Mutational analysis of a minibinder against 5-formyltetrahydrofolate cyclo-ligase

The target was a bacterial 5-formyltetrahydrofolate cyclo-ligase.

Target sequence: MEADLSPVADKATWRKRLRQLRASPEQKVEQQIVAGLKAFLDQRAGLFLFYRAMRTEISLDALAEQLGWRRFATTRTPQSGVLTVHSSAGPMEQHPYGYAQPVAGAAEISIDRISVALVPGLAFDLKGNRLGQGVGYYDELLTRVPDDCLRVGVITDEFIFPELPTEPHDVSMTHIASESGVTAIGELPT

Starting binder sequence: MKTRRDLFYEAYERYQREGEGSFLDVLKEVVEEYLEENGDDFDAEEFLSLFEDVDEEDLDEFFR

Backbone model:
Amino acid sequence: MEADLSPVADKATWRKRLRQLRASPEQKVEQQIVAGLKAFLDQRAGLFLFYRAMRTEISLDALAEQLGWRRFATTRTPQSGVLTVHSSAGPMEQHPYGYAQPVAGAAEISIDRISVALVPGLAFDLKGNRLGQGVGYYDELLTRVPDDCLRVGVITDEFIFPELPTEPHDVSMTHIASESGVTAIGELPT
Amino acid sequence: MKTRRDLFYEAYERYQREGEGSFLDVLKEVVEEYLEENGDDFDAEEFLSLFEDVDEEDLDEFFR
């Protein structure tokens, strides 16, 4: 039975359903997404913010290998406060309960150097809205990126919806990257 | 003073260290301690609801 989620259903209802549906991505799908992102980024200058994948996220490590780890920055999750941004070419540690991240004490990179942010989420919609886990790490981070930073939601096609529930302060994406390619919001196929 | 991110991280570390009850029980404890010290300008019910049906093995997805 297909889940028929309404945009009037609250975020909690959406998150519960989406977490039940999420699975580790197929390698072929992941490779298609990476290939599209590489083509998109090859034409761009500056530093790219990305994420180190967890179990059900699309891994972007191959993208960093292909374009050079020094072209990428990623996040560290502190015990308190907000995500901090660091070079992906520096030393990494495994968070005991999650993802690889820059070591404690690594030099912080100014967020204003980020030209493209590759953003994880549970779902995205055709208007560029993002639904995350609800704790607020990426929501806060996205408020700090430059206004002209391209914000690219990275997800499989099955988790792109016509419309998600939103709140007034949510930061929207400029693009969505999926196995169908990297598409600007407003240019998605009918 | 503390955000939901701070409270989540604190609860997770306490849960891993002590291993008692469910994560949600530990989180409730952490949130109640915070509210007693700092007042109730925080929507605790909404925050706690994020974790009601989350398996322990999936908690790592909440760190980012």

Nothing was measured experimentally, and all structures and binding effects are computational predictions.

Design 1 combined F62I and F63K, and predicted affinity fell sharply. In the starting binder's fourth helix, Phe62 lay against target Arg19, Gln133 and Val135, and Phe63 against target Thr77 and His95. The variant could not be placed with confidence. Losing both rings probably removed a nonpolar anchor, although the mutations were not separated.

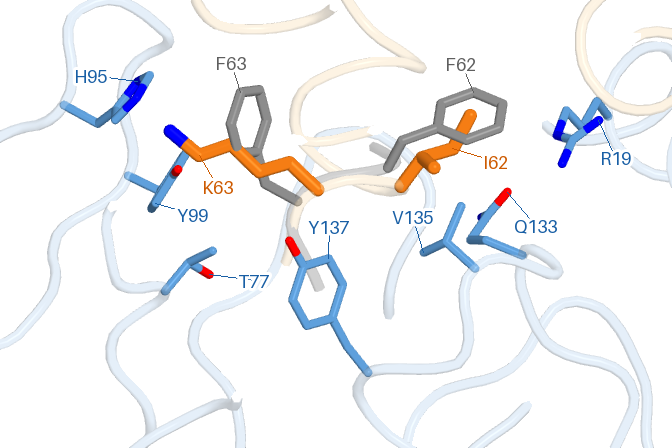
F63K and F62I near target Arg19, Thr77, His95, Gln133 and Val135, with old side chains gray, new ones orange and target residues blue. Each close-up shows one of several predicted models, with close polar atoms joined by dashes; the description keeps to bonds found in a majority of the models.

Design 2, with Y12W and E61L, left predicted binding essentially unchanged. In the first helix, Trp12 kept the tyrosine's contact with target Tyr97 and also reached Pro96, while binder Gln16 lost Tyr97. Leu61 stayed against target Met54 and traded a salt bridge with Arg55 for packing against Gln133. Gains and losses may have cancelled, and the starting sequence remained the incumbent.

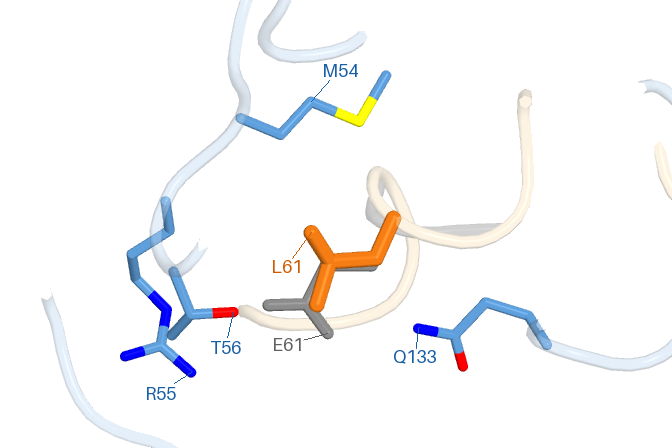
E61L beside target Met54, Arg55 and Gln133.

Design 3 introduced R5M and D58E and came out ahead in the prediction. Met5 gave up the arginine's hydrogen bonds to the target backbone at Gly81 and Gly136 but still lay along Val135, Gly136, Tyr137 and Glu140, suggesting that a flexible nonpolar chain sufficed there. In the binder's loop, Glu58 lost the aspartate's salt bridge and only grazed target Arg22 and Arg55. Binder Phe51 and Phe63 gained contacts with target Val135 and Tyr97, respectively, which may have contributed. Both mutations entered the incumbent.

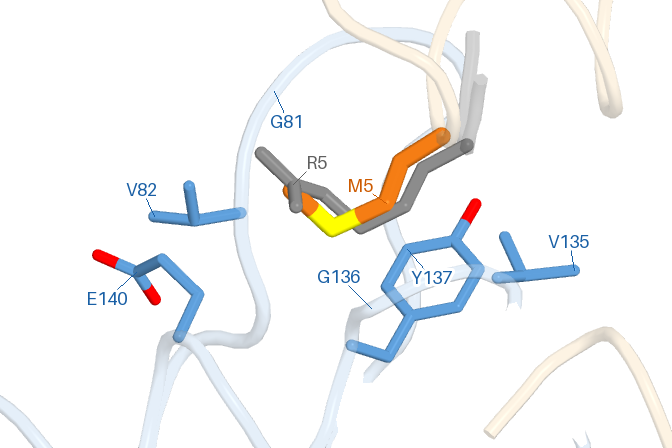
R5M among target Gly81, Val135, Gly136, Tyr137 and Glu140.

In design 4, E57D and R64H made predicted binding much weaker, and no reliable pose emerged. Binder Glu57 had hydrogen-bonded to target Arg55 through its backbone, an interaction that aspartate could in principle retain. The terminal Arg64 had nestled among target Tyr51, Met54, Tyr99 and Tyr138, bonding to the Arg52 backbone and pairing with target Glu57. Histidine is shorter and mostly uncharged, but the loss could not be assigned to either mutation.

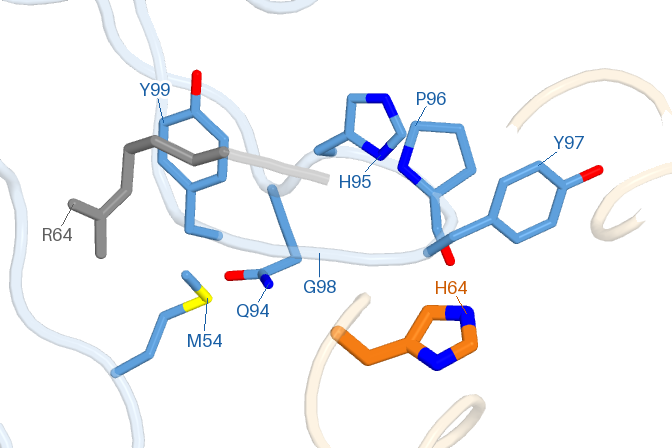
R64H laid onto the earlier design's pose, near target Met54, His95, Tyr97 and Tyr99.

Design 5 paired E57D with E61I, and predicted affinity rose. Asp57 preserved the backbone bond to target Arg55. In the incumbent, binder Glu61 had formed salt bridges with target Arg22 and Arg55 and a hydrogen bond with Gln133. Ile61 instead rested against Arg55 and Gln133, and binder Val54 gained contact with target Arg19. Covering the aliphatic parts of these side chains may have been worth more than exposed ion pairs. This became the incumbent, showing that Asp57 could be accommodated.

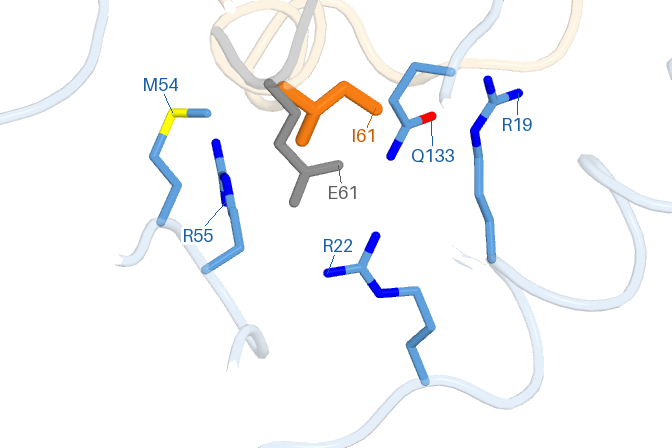
E61I with target Arg19, Arg22, Met54, Arg55 and Gln133.

With D6E and R64H, design 6 came out about level in the prediction. Glu6 lost the aspartate's hydrogen bonds to target Ser80 and Gly81. His64 remained among target Tyr51, Met54 and Tyr138, reached Pro120, replaced the salt bridge to target Glu57 with a hydrogen bond, and bonded through its backbone to Arg130. Histidine could therefore occupy this pocket even with binder Asp57 present, leaving the result of design 4 unexplained. Neither mutation was retained.

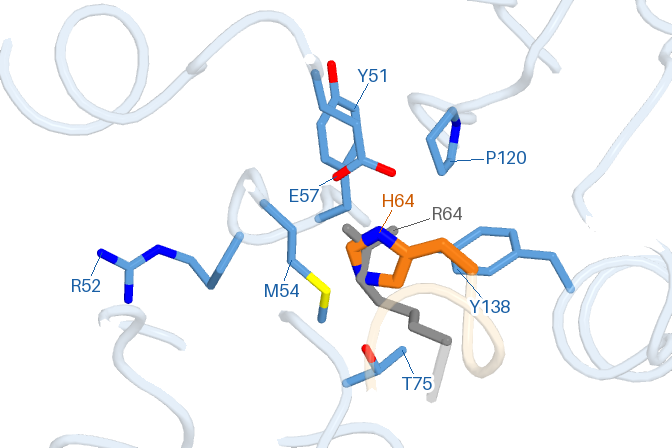
R64H among target Tyr51, Arg52, Met54, Glu57, Pro120 and Tyr138.

Design 7 carried R4Y, M5L and F63W and finished far behind in the prediction. Tyr4 exchanged the arginine's hydrogen bond to the target Gly134 backbone for contact with Val135. Leu5 touched the same residues as methionine, and Trp63 stayed against target His95 and Tyr97 while adding packing against Thr77. Binder Asp6 lost its bonds to target Ser80 and Gly81, and binder Tyr9 left Thr77. The bulkier rings may have unsettled the first helix.

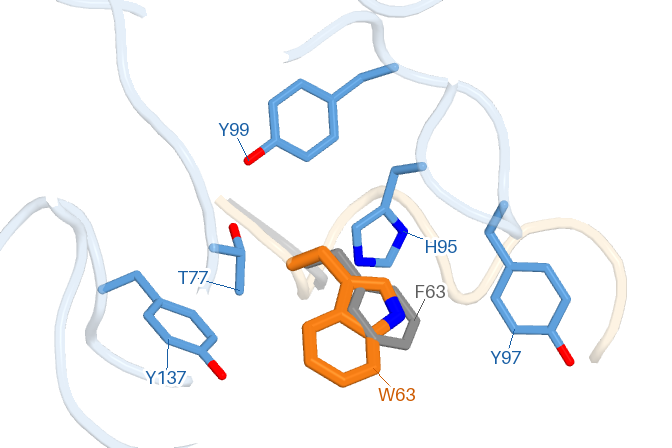
F63W beside target Thr77, His95, Tyr97, Tyr99 and Tyr137.

The mutations of design 8, F8H and E45K, were expected to hurt considerably. Binder Phe8 had only brushed target Val135, and Glu45, in the third helix, had no persistent partner on the target. These sparse contacts did not explain why the variant lacked a dependable pose. The charge reversal might have acted indirectly, but it was not tested alone.

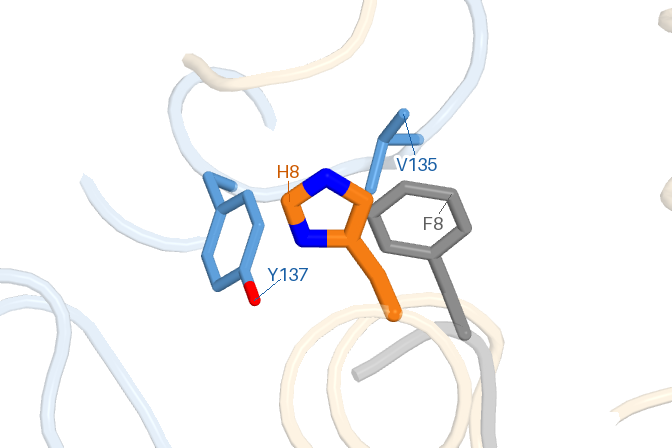
F8H near target Val135 and Tyr137.

Design 9 brought together Y12L, V54Q and E58W; predicted affinity dropped steeply, and the binding mode became uncertain. Binder Tyr12 had leaned on target Tyr97, while Val54 and Glu58 in the binder's loop had touched target Arg19 and Arg55, respectively. Removing an aromatic contact, making a nonpolar site polar and adding bulk to the loop were all plausible causes.

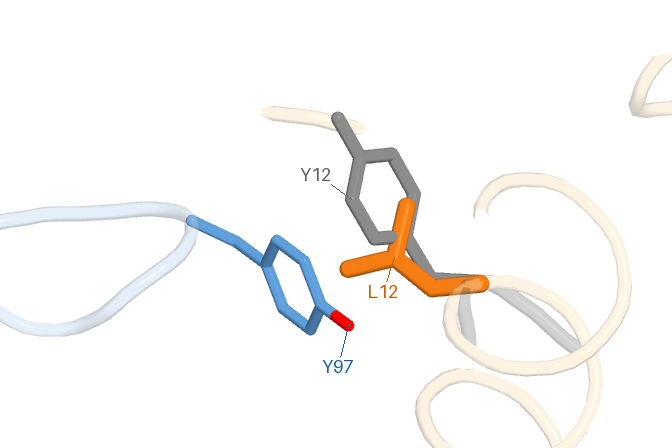
Y12L laid onto the earlier design's pose, next to target Tyr97.

For design 10, E58D and I61T gave weaker predicted binding. Asp58 restored a salt bridge with target Arg55, and Thr61 hydrogen-bonded to target Gln133. However, the isoleucine's packing against both residues disappeared, as did the contacts of binder Leu50 and Phe51 with target Val135 and of binder Val54 with target Arg19. The new polar bonds apparently did not repay the lost nonpolar cover.

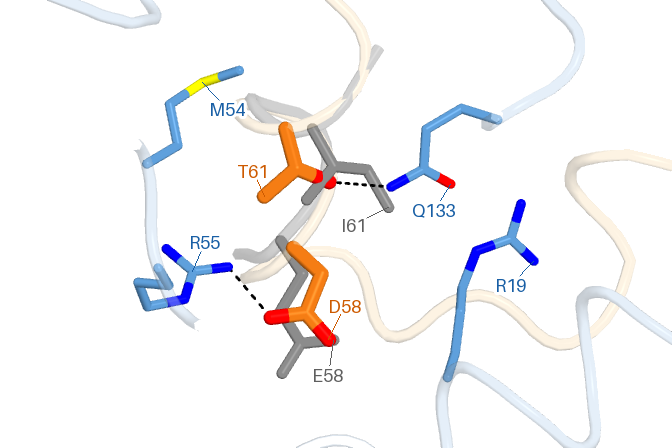
I61T and E58D with target Arg19, Met54, Arg55 and Gln133.

Design 11 contained Y12W, D60E and F63Y, and predicted affinity fell markedly. Trp12 still met target Tyr97. Glu60 also lay against Tyr97, without the salt bridge that Asp60 had made to target Arg55. Tyr63 kept target His95 but exchanged Tyr97 for packing against Thr77 and Tyr99, and binder Tyr9 lost His95. Since Trp12 had been tolerated in design 2, the fourth-helix mutations were the likelier cause, perhaps because the added hydroxyl fitted poorly.

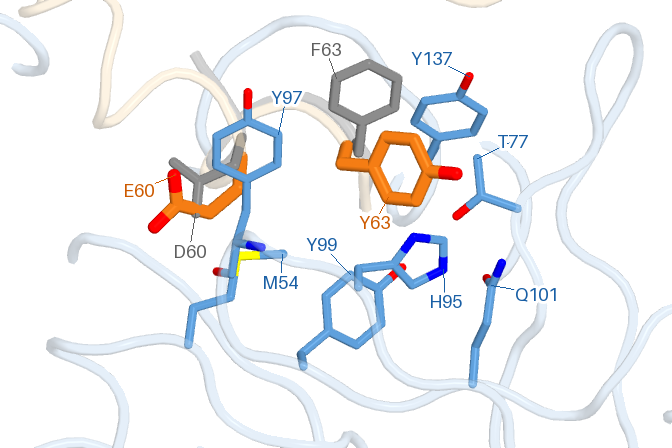
F63Y and D60E near target Thr77, His95, Tyr97 and Tyr99.

Design 12, bearing R4M and I61L, came out behind in the prediction. Met4 could not reproduce the arginine's hydrogen bond to target Gly134 and made only glancing contact there. Leu61 retained target Arg55 but lost Gln133, and binder Val54 left target Arg19. Either the missing bond or the altered branching could have been responsible. New contacts from binder Met1 to target Gly136, Asp139 and Glu140 evidently did not compensate.

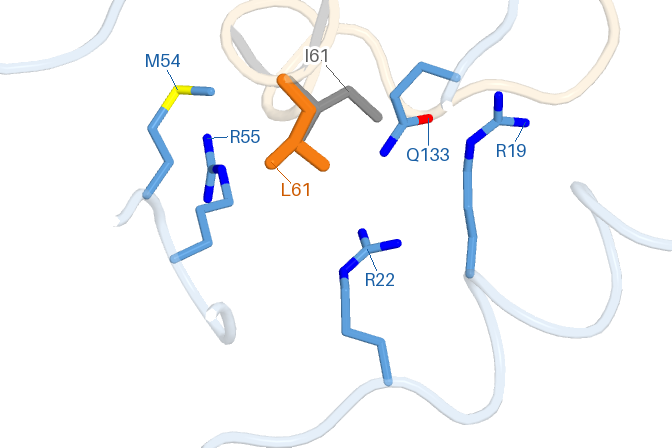
I61L beside target Arg19, Arg22, Met54, Arg55 and Gln133.

In design 13, R4H and D60R weakened predicted binding greatly. The shorter His4 lost the bond to target Gly134 and scarcely reached Val135. Arg60 touched target Tyr97 but placed a positive charge near target Arg55, where aspartate had formed a salt bridge. Repulsion probably added to the cost of the lost hydrogen bond.

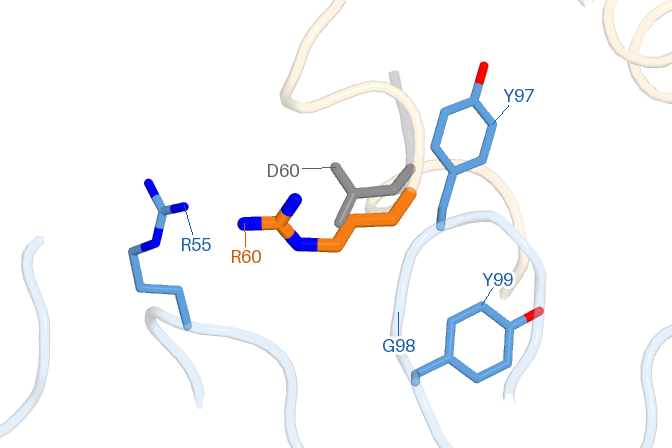
D60R near target Arg55, Tyr97, Gly98 and Tyr99.

Design 14 tested F8L and E13M, and predicted affinity was far lower. Leu8 sat more fully against target Val135 than phenylalanine had. Binder Glu13 had hydrogen-bonded to target Gln79 and touched Tyr97, whereas Met13 found no stable partner. Binder Met5 also lost target Val135 and Gly136, suggesting a less well seated first helix.

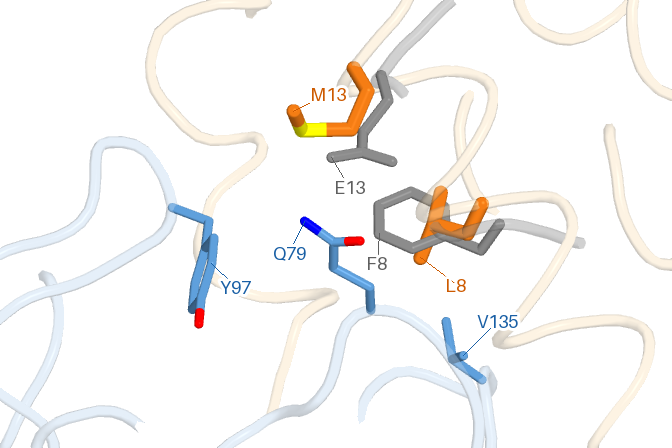
E13M and F8L with target Gln79, Tyr97 and Val135.

Design 15 combined E13S, I61V and F63H, which together were expected to hurt severely. Ser13 hydrogen-bonded to target Tyr97 but no longer reached Gln79. Val61 kept target Gln133 and lost Arg55. His63 preserved the backbone bond to target Thr77 and the contact with Tyr97 but lost His95, as did binder Tyr9. Each replacement was smaller, so the interface was probably underfilled.

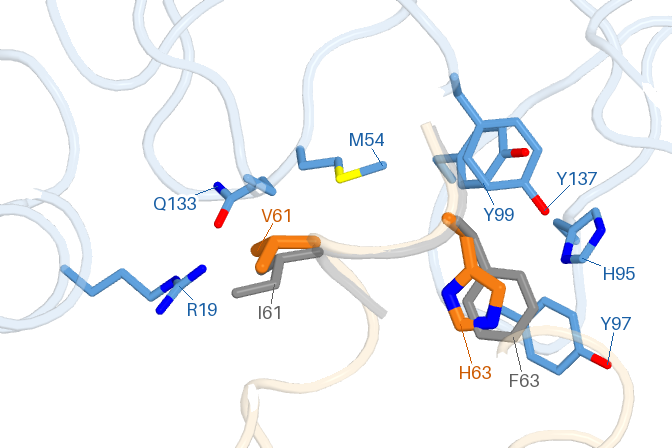
F63H and I61V near target Met54, His95, Tyr97, Tyr99 and Gln133.

Design 16 introduced F8H, D60G and R64H, and predicted binding was stronger. The binder shifted on the target. His8 lay against target Val135 and Tyr137 and hydrogen-bonded to the latter. Gly60 gave up the salt bridge to target Arg55 and formed a backbone-to-backbone bond with Tyr97, perhaps because the absence of a side chain allowed a closer approach. His64 again bonded to target Glu57 and Arg130. Binder Met5 gained a backbone bond to target Val135, while Asp6 released target Ser80 and Gly81. Both histidines had appeared in much less favorable designs, so their effects probably depended on context. All three mutations passed into the incumbent.

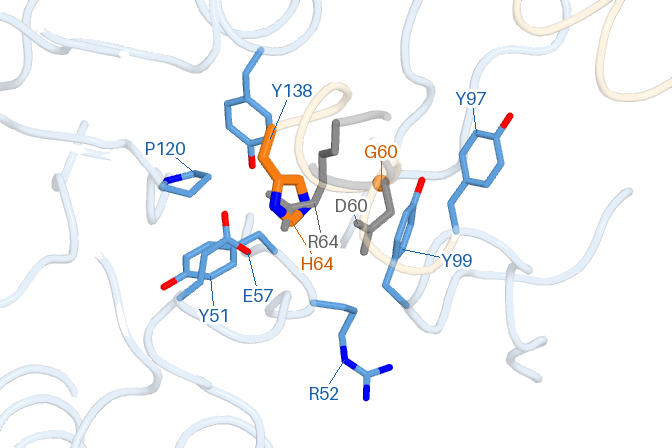
R64H and D60G with target Tyr51, Glu57, Tyr97, Pro120 and Tyr138.

With Y9P, L50R and E56D, design 17 showed a large fall in predicted affinity. Binder Tyr9 had lain along the target loop from Pro78 to Gly81, hydrogen-bonding to the backbone of Gln79 and Ser80. Pro9 made only faint contact and could also have distorted the first helix. Arg50 bonded to the target Gly134 backbone but brought like charge close to Arg15, and the shorter Asp56 nearly lost target Tyr97. None of these mutations was kept.

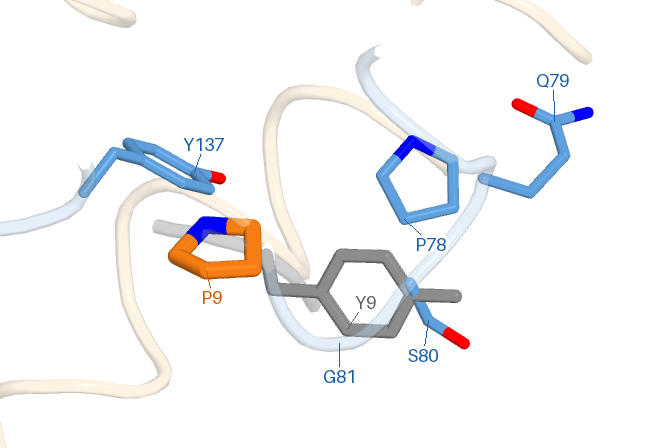
Y9P beside target Pro78, Gln79, Ser80, Gly81 and Tyr137.

Design 16 was the best overall, carrying R5M, F8H, E57D, D58E, D60G, E61I and R64H. Its interface was modelled with confidence, and its predicted binding was much stronger than that of the starting binder.

Final binder sequence: MKTRMDLHYEAYERYQREGEGSFLDVLKEVVEEYLEENGDDFDAEEFLSLFEDVDEDELGIFFH

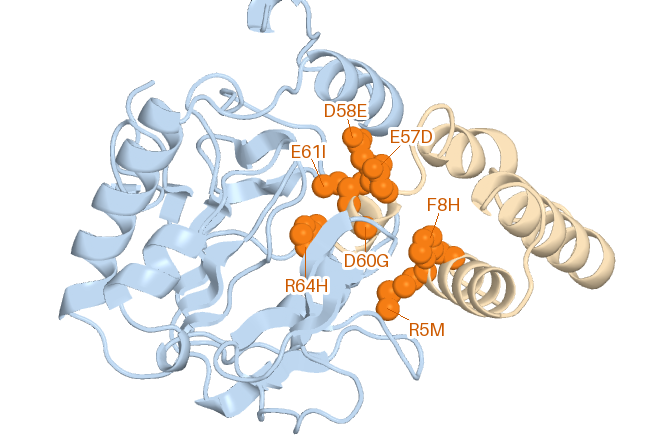
The final complex, with the target pale blue, the binder pale orange and side chains that differ from the start shown as orange spheres.

Taken together, the predictions favored an interface carried by the binder's first helix and C-terminal segment, although no mutation was tested alone. In the first helix, they favored Arg4 bonding to target Gly134, a flexible nonpolar Met5 along target Gly136 and Tyr137, a hydrogen-bonding His8 beside Tyr137, and aromatic Tyr9 and Tyr12 against the target's Pro78 loop and Tyr97. At the C-terminal end, they favored Gly60 for backbone contact with target Tyr97, a branched nonpolar Ile61 near target Met54 and Gln133, phenylalanines at 62 and 63, and a hydrogen-bond donor at 64 facing target Glu57. They disfavored designs that replaced binder Arg4, Glu13 or either C-terminal phenylalanine, shrank Ile61, put proline in the first helix, or added positive charge near target Arg15 or Arg55.